# Recognition of the KIF1B PH domain by a helical minibinder

Target, the PH domain of rat kinesin-like protein KIF1B: VVSKKGYLHFKEPLSSNWAKHFVVVRRPYVFIYNSDKDPVERGIINLSTAQVEYSEDQQAMLKTPNTFAVCTKHRGVLLQALNDKDMNDWLYAFNPLLA

Starting binder, 68 residues: MNRRERRAEIVKTILQIPIIIMLIITVQQMVDKGEDVKQGEKNIKRLIKKLIRKIKKLIKLIKEDLAQ

The predicted pose of the binder on its target:
Amino acid sequence: VVSKKGYLHFKEPLSSNWAKHFVVVRRPYVFIYNSDKDPVERGIINLSTAQVEYSEDQQAMLKTPNTFAVCTKHRGVLLQALNDKDMNDWLYAFNPLLA
Amino acid sequence: MNRRERRAEIVKTILQIPIIIMLIITVQQMVDKGEDVKQGEKNIKRLIKKLIRKIKKLIKLIKEDLAQ
């Protein structure tokens, strides 16, 4: 069952740019695609072994609203949602205990 | 803290470290571009202190876990 799908911006690790990716949350997995028309996922996150974090302090430091972090066993990733409601919906999809 | 709780805290602490490192990198990139340089340098110092605290916490937790 799909908990949420849509676009999120991902912070690129080697540049100041953010890249837009299509994201599908089908718990416990998050599938990441280059676009909603790409039939092959480019990344997978296992939410059962991931940590989701966010704070107002983090958003202030980055001067980017609606930003949260996800850490997997391999790396930390910064993601930005469209607006406040979109962010709350994504946080709930990633971890229902955050709602 | 019992063994189960300590091991869960170890995992949580391990997962927090890459997030702090990514934040440091991102704020450093902002400083390198000349964005909010003075506040950015303060933020980097604060993040480094937080990173050190997490590493020290992780070491303590691992030592305690090995002692059992």

The site centred on the target's strands, where Ala69, Cys71, Gly76 and Leu78 offered a largely nonpolar surface bordered by Lys11, Gln51 and Glu53. The binder's first helix lay across this surface and the adjoining loops, while its second helix reached Asp57 and Met61 on a target helix.

All structures and binding outcomes here were computed, with no experimental measurements behind them. Each design was compared with the baseline, the best design up to that point.

## Design 1: A8K and L23I

At first look, A8K with L23I seemed neutral for predicted binding, and neither was kept. Binder position 8 had no stable target contact with either residue. Ile23 retained leucine's contacts with target Gln58 and Leu62 but lost Leu78. Binder Val27 gained contact with target Met61, and binder Lys33 stopped resting against target Ser16.

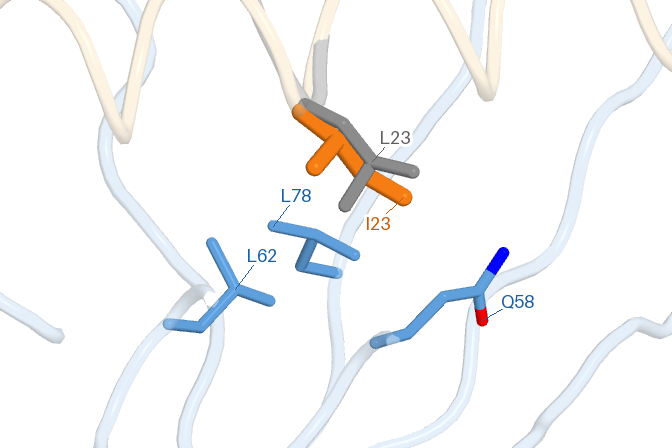
L23I beside target Gln58, Leu62 and Leu78, with the old side chain gray, the new one orange and target residues blue. Throughout, dashed lines are the polar contacts of just the one model drawn; the text follows the consensus of the predictions, so the two can differ.

## Design 2: V27I

The V27I mutant looked like a wash in the predictions, and the baseline stood. Binder Val27, on the first helix, only grazed target Met61 and Leu62. The larger isoleucine settled against Met61, to no evident benefit.

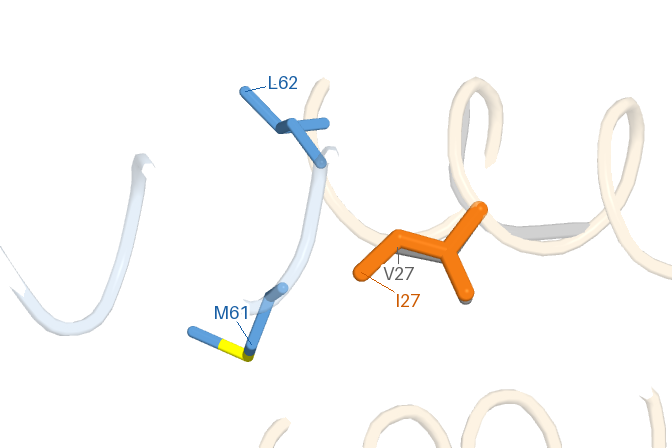
V27I beside target Met61 and Leu62.

## Design 3: V27W and K33H

As modelled, V27W with K33H was a large loss for binding and was discarded. Binder Val27 had lain beside target Met61 and Leu62, and binder Lys33 had hydrogen-bonded to target Ser16. The mutant could not be placed reliably. Tryptophan may have been too bulky or histidine too short, but their effects were not separated.

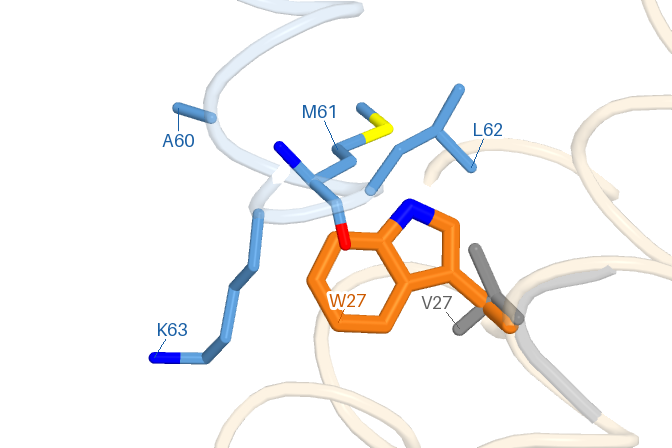
V27W laid onto the baseline pose, with target Ala60, Met61, Leu62 and Lys63.

## Design 4: N43L

N43L seemed to hurt predicted binding severely and was dropped. Asn43, on the binder's second helix, had rested against target Met61. Leucine would ordinarily suit a methionine neighbour, yet no dependable binding mode emerged, suggesting that this position needed a small or polar side chain.

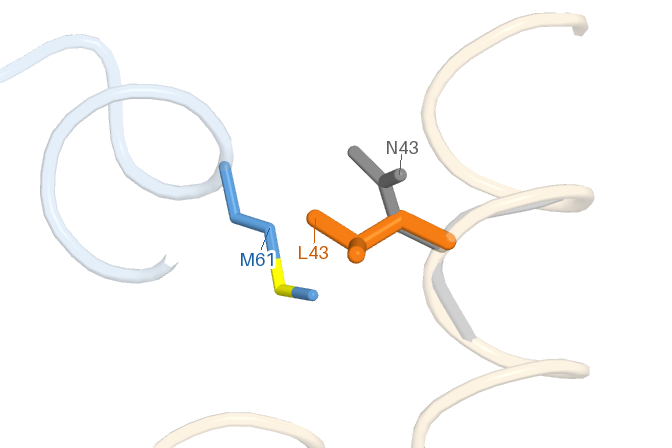
N43L laid onto the baseline pose, with target Met61.

## Design 5: Q16N and L23D

The Q16N and L23D mutant looked like a long step backward in the predictions and was rejected. Its position on the target was uncertain. Shortening binder Gln16 may have broken its hydrogen bond to target Glu53, while Asp23 put a charge where leucine had met target Gln58, Leu62 and Leu78. Either could have been costly.

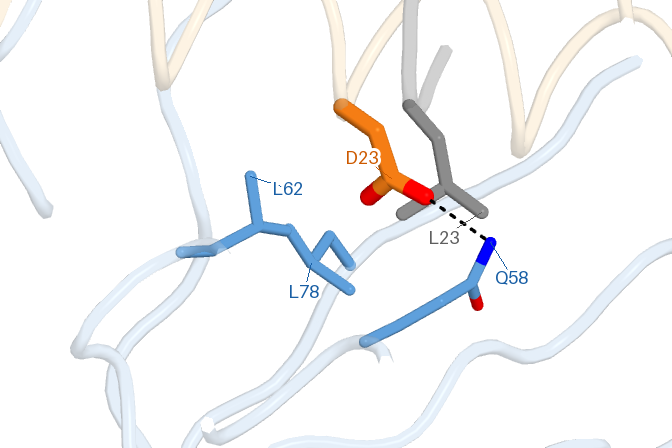
L23D beside target Gln58, Leu62 and Leu78.

## Design 6: P18R

By the computed comparison, P18R was a large gain for binding and became the baseline. Pro18, on the binder's first helix, had contacted target Cys71. Arginine preserved that contact and added hydrogen bonds to the backbone of target Thr72 and Lys73. Its reach and donor groups probably suited this junction of strand and loop, and removing proline may also have steadied the helix.

Elsewhere, binder Lys12 and Ile19 gained contact with target Gln51, while binder Gln16 and Lys33 lost their packing against target Glu53 and Ser16, respectively.

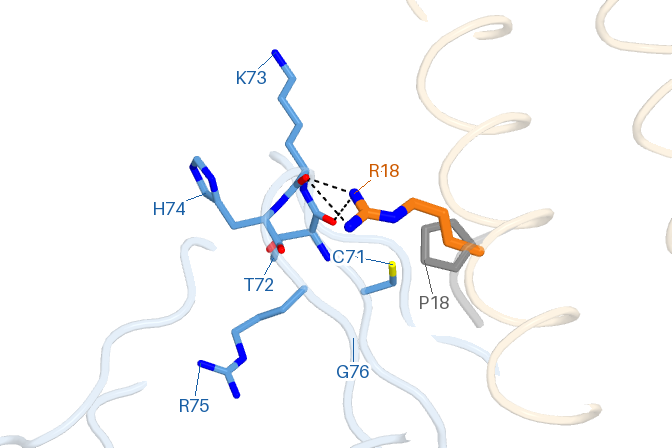
P18R beside the target segment from Cys71 to Gly76.

## Design 7: Q16M

Q16M seemed to hurt predicted binding and was not kept. Binder Gln16 had touched target Gln51 and hydrogen-bonded to target Glu53. Methionine lay against both but offered the carboxylate no donor, so nonpolar contact was apparently a poor substitute.

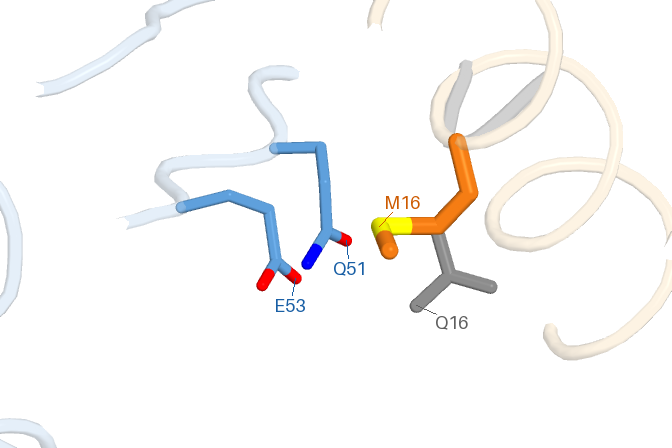
Q16M beside target Gln51 and Glu53.

## Design 8: Q28R

The Q28R mutant looked no different in predicted binding, and the baseline stood. Although position 28 belonged to the binder's first helix, neither glutamine nor arginine engaged the target consistently, which probably explained the indifference.

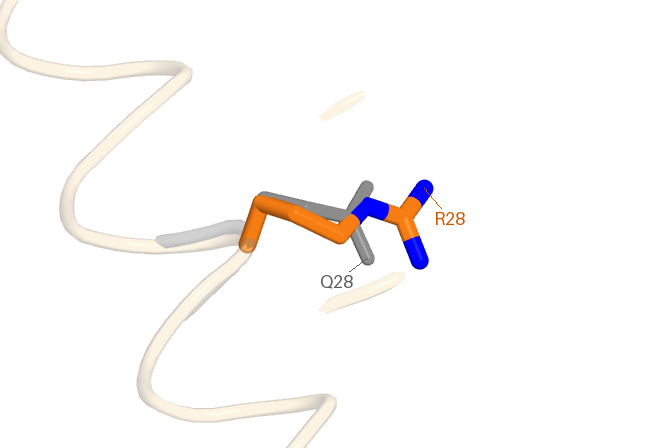
Q28R, with no target residue near enough to be drawn.

## Design 9: R18Y and I25V

Taken together, R18Y and I25V were a loss for predicted binding and were set aside. Binder Tyr18 met target Cys71 and Gly76 but lacked arginine's backbone hydrogen bonds. Binder Val25 scarcely reached target Pro13, against which isoleucine had rested. Binder Met22 also lost target Leu78, while binder Thr26 gained target Lys11. Lost hydrogen bonding and looser packing were both plausible causes.

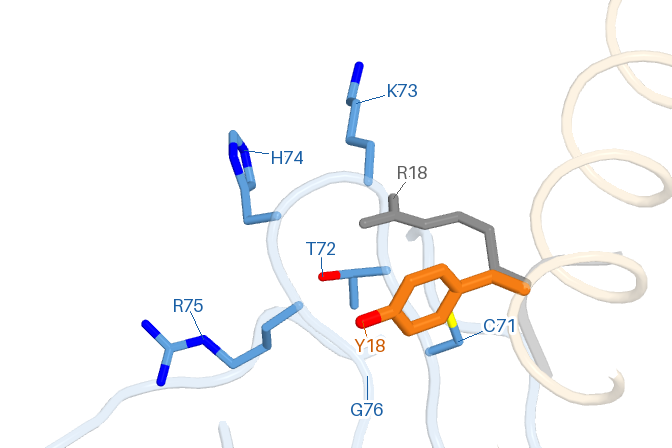
R18Y beside the target segment from Cys71 to Gly76.

## Design 10: K12R

On brief inspection, K12R seemed to weaken predicted binding, and lysine was retained. Lys12, on the binder's first helix, had lain against target Gln51, which arginine only brushed. Binder Thr26 and Lys33 gained contacts with target Lys11 and Ser16, respectively, so the contacts gave no clear explanation.

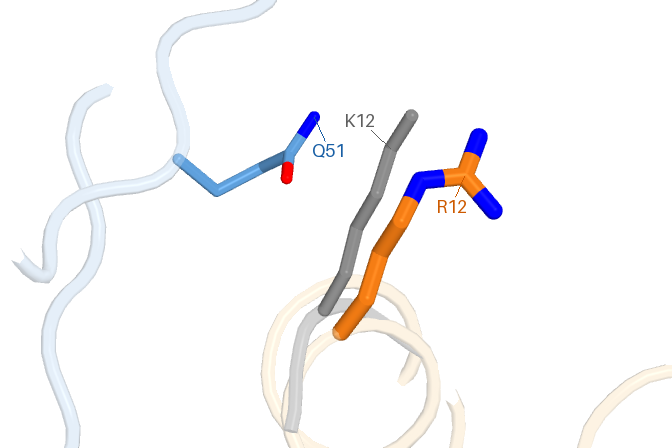
K12R beside target Gln51.

## Design 11: L23K

The L23K mutant looked like a major setback in the predictions and was discarded. Binder Leu23 had nestled against target Gln58 and Leu62, and with lysine no reliable complex was obtained. Since isoleucine had been tolerated and the design containing aspartate had not, the cost of burying a charge was a likely cause.

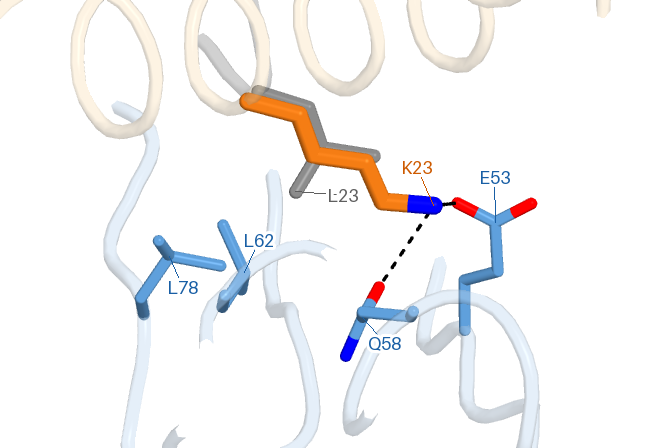
L23K beside target Glu53, Gln58, Leu62 and Leu78.

## Design 12: Q29D and N43Y

As computed, Q29D with N43Y was a large loss for binding and was rejected. The mutant had no well-defined placement. Binder Gln29 had hydrogen-bonded to target Lys11 and the backbone of Pro13, and aspartate lacked both its reach and its donor group. Tyr43 added bulk near target Met61, where leucine had already fared badly. Neither mutation could be singled out.

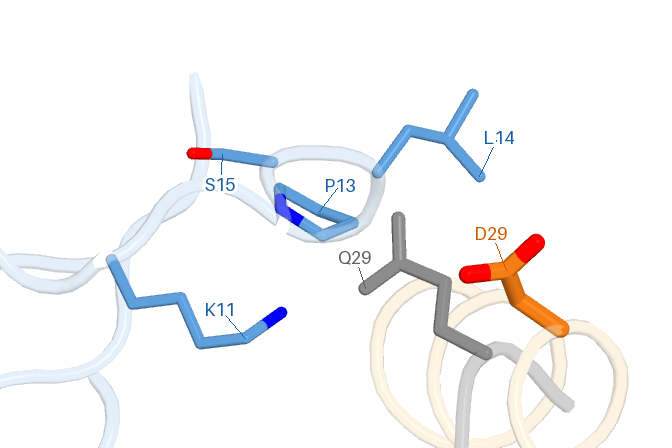
Q29D beside target Lys11, Pro13, Leu14 and Ser15.

## Design 13: M30Q and V37Q

M30Q with V37Q seemed to help predicted binding, and both joined P18R in the baseline. Met30, late in the binder's first helix, had leaned against target Leu62 and Lys63. Glutamine instead hydrogen-bonded to the Leu62 backbone, and binder Thr26 gained contact with target Lys11. An amide may have suited this loop backbone better than a thioether. Position 37, on the binder's second helix, had no lasting target contact before or after, though an indirect contribution remained possible.

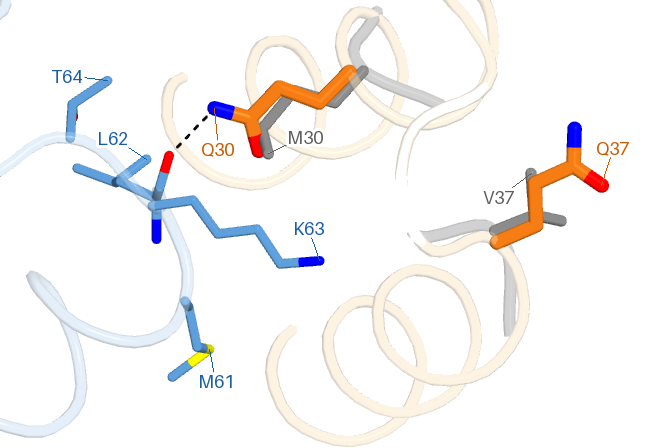
M30Q and V37Q, with target Met61, Leu62, Lys63 and Thr64.

## Design 14: R18K

The R18K mutant looked like an even trade in the predictions, and arginine stayed. Binder Lys18 reproduced the contact with target Cys71 and the hydrogen bonds to the Thr72 and Lys73 backbone. The useful feature was therefore probably a long, positively charged donor of either kind.

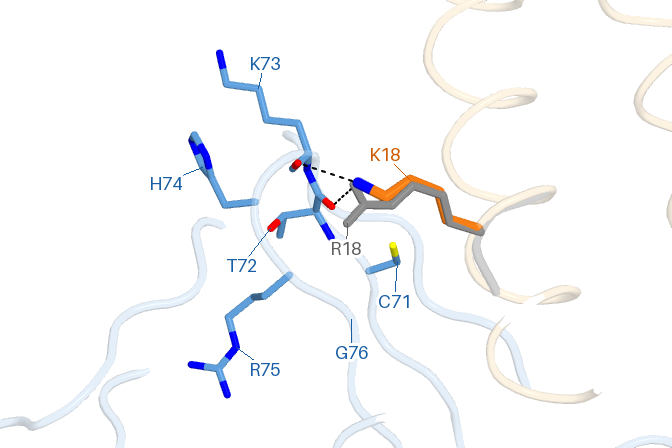
R18K beside the target segment from Cys71 to Gly76.

## Design 15: T26V and N43D

On balance, T26V with N43D was a gain for predicted binding, and both were carried forward. On the binder's first helix, Val26 kept threonine's contacts with target Lys11 and Leu78 but lost Leu62. Binder Asp43, like asparagine, rested against target Met61. Binder Ile25 gained target Leu14, and binder Gln30 moved its backbone hydrogen bond from target Leu62 to Met61 while settling against Leu62.

Both mutations changed chemistry with little change in shape. A methyl in place of a hydroxyl may have suited target Leu78, while aspartate kept position 43 small and polar. The credit belonged to the pair.

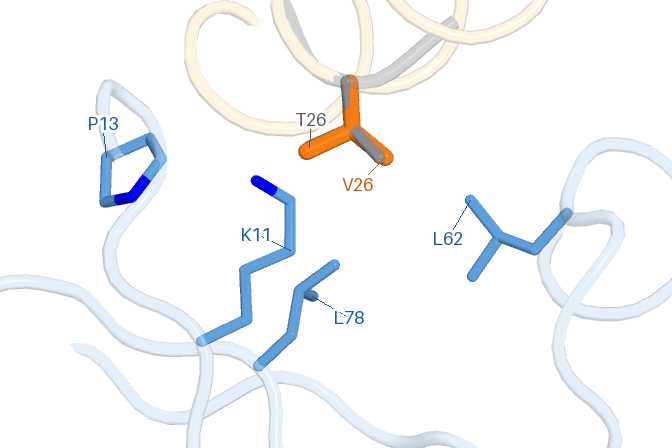
T26V beside target Lys11, Pro13, Leu62 and Leu78.

## Design 16: K12R

On this baseline, K12R seemed neutral for predicted binding and was not adopted. Binder Arg12 again only skimmed target Gln51, where lysine had made fuller contact. The same local change had accompanied a loss in Design 10, so its cost apparently depended on the rest of the binder.

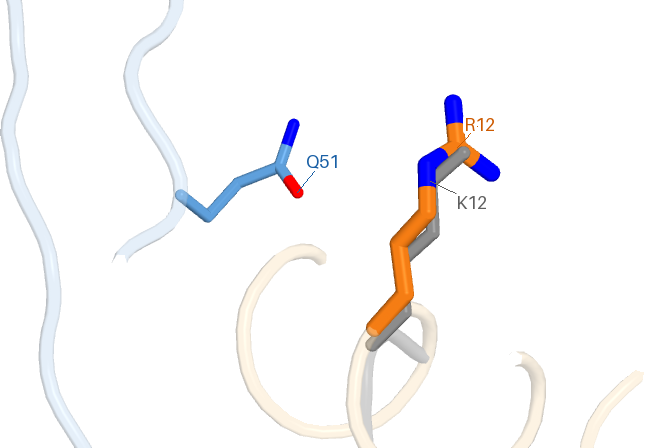
K12R beside target Gln51.

## Design 17: R18Q and D43M

The R18Q and D43M mutant looked like a steep decline in the predictions and was dropped. No trustworthy arrangement of the complex was found. Binder Gln18 lacked the length and charge with which arginine had engaged the backbone of target Thr72 and Lys73. Binder Met43 repeated the pattern of a larger, less polar residue near target Met61. Either or both could have been responsible.

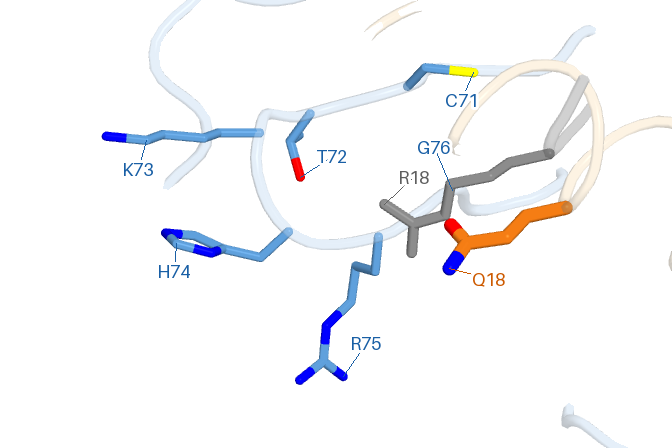
R18Q beside the target segment from Cys71 to Gly76.

## Design 18: Q29K and D43N

As modelled, Q29K with D43N was a loss for binding, and the baseline stood. Binder Lys29 exchanged glutamine's hydrogen bonds to target Lys11 and the Pro13 backbone for bonding to the Leu14 backbone, and may have been repelled by Lys11. Binder Asn43 still contacted target Met61, but its lost charge could also have mattered.

Nearby, binder Val26 gained target Pro13 and Leu62, and binder Ile25 lost target Leu14. Binder Gln30 moved its backbone hydrogen bond from target Met61 back to Leu62 and gave up its packing there.

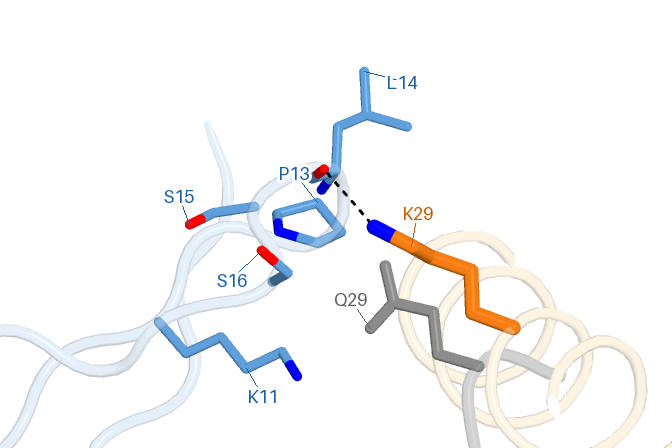
Q29K beside target Lys11, Pro13, Leu14, Ser15 and Ser16.

## The resulting binder

Design 15, carrying P18R, T26V, M30Q, V37Q and N43D, was the best overall. It was predicted to bind far better than the starting binder, and its interface was modelled with confidence.

Its sequence: MNRRERRAEIVKTILQIRIIIMLIIVVQQQVDKGEDQKQGEKDIKRLIKKLIRKIKKLIKLIKEDLAQ

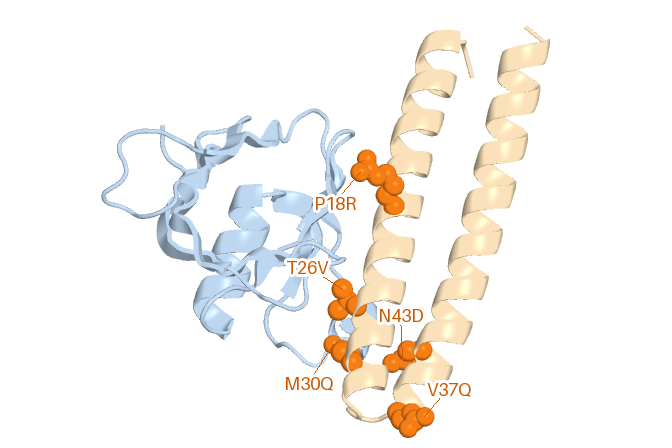
The whole final complex, with the target pale blue, the binder pale orange and side chains that differ from the start as orange spheres.

## What the target asked of a binder

The predictions favored a nonpolar face on the binder's first helix. Ile19, Met22, Leu23, Ile25 and Val26 together covered target Ala69, Cys71, Leu78, Leu62 and Pro13. Position 23 accepted leucine or isoleucine, as position 27 accepted valine or isoleucine.

Around that face, they favored side chains able to hydrogen-bond to the target's backbone: arginine or lysine at binder position 18 for Thr72 and Lys73, glutamine at 29 for Pro13, and glutamine at 30 for Met61 and Lys63. The evidence was strongest at 18, since 29 and 30 changed only alongside other mutations. Glutamine also outperformed methionine at binder position 16, although its bond to target Glu53 was absent from the final model. Beside target Met61, binder position 43 did best as aspartate or asparagine, while binder Asp36 and Arg46 formed salt bridges with target Lys63 and Asp57, respectively.

Single mutations argued against proline at binder position 18, lysine at 23 and leucine at 43. Less directly, through paired mutations, the predictions disfavored tyrosine or glutamine at 18, aspartate at 23, tryptophan at 27, either charge at 29, and tyrosine or methionine at 43.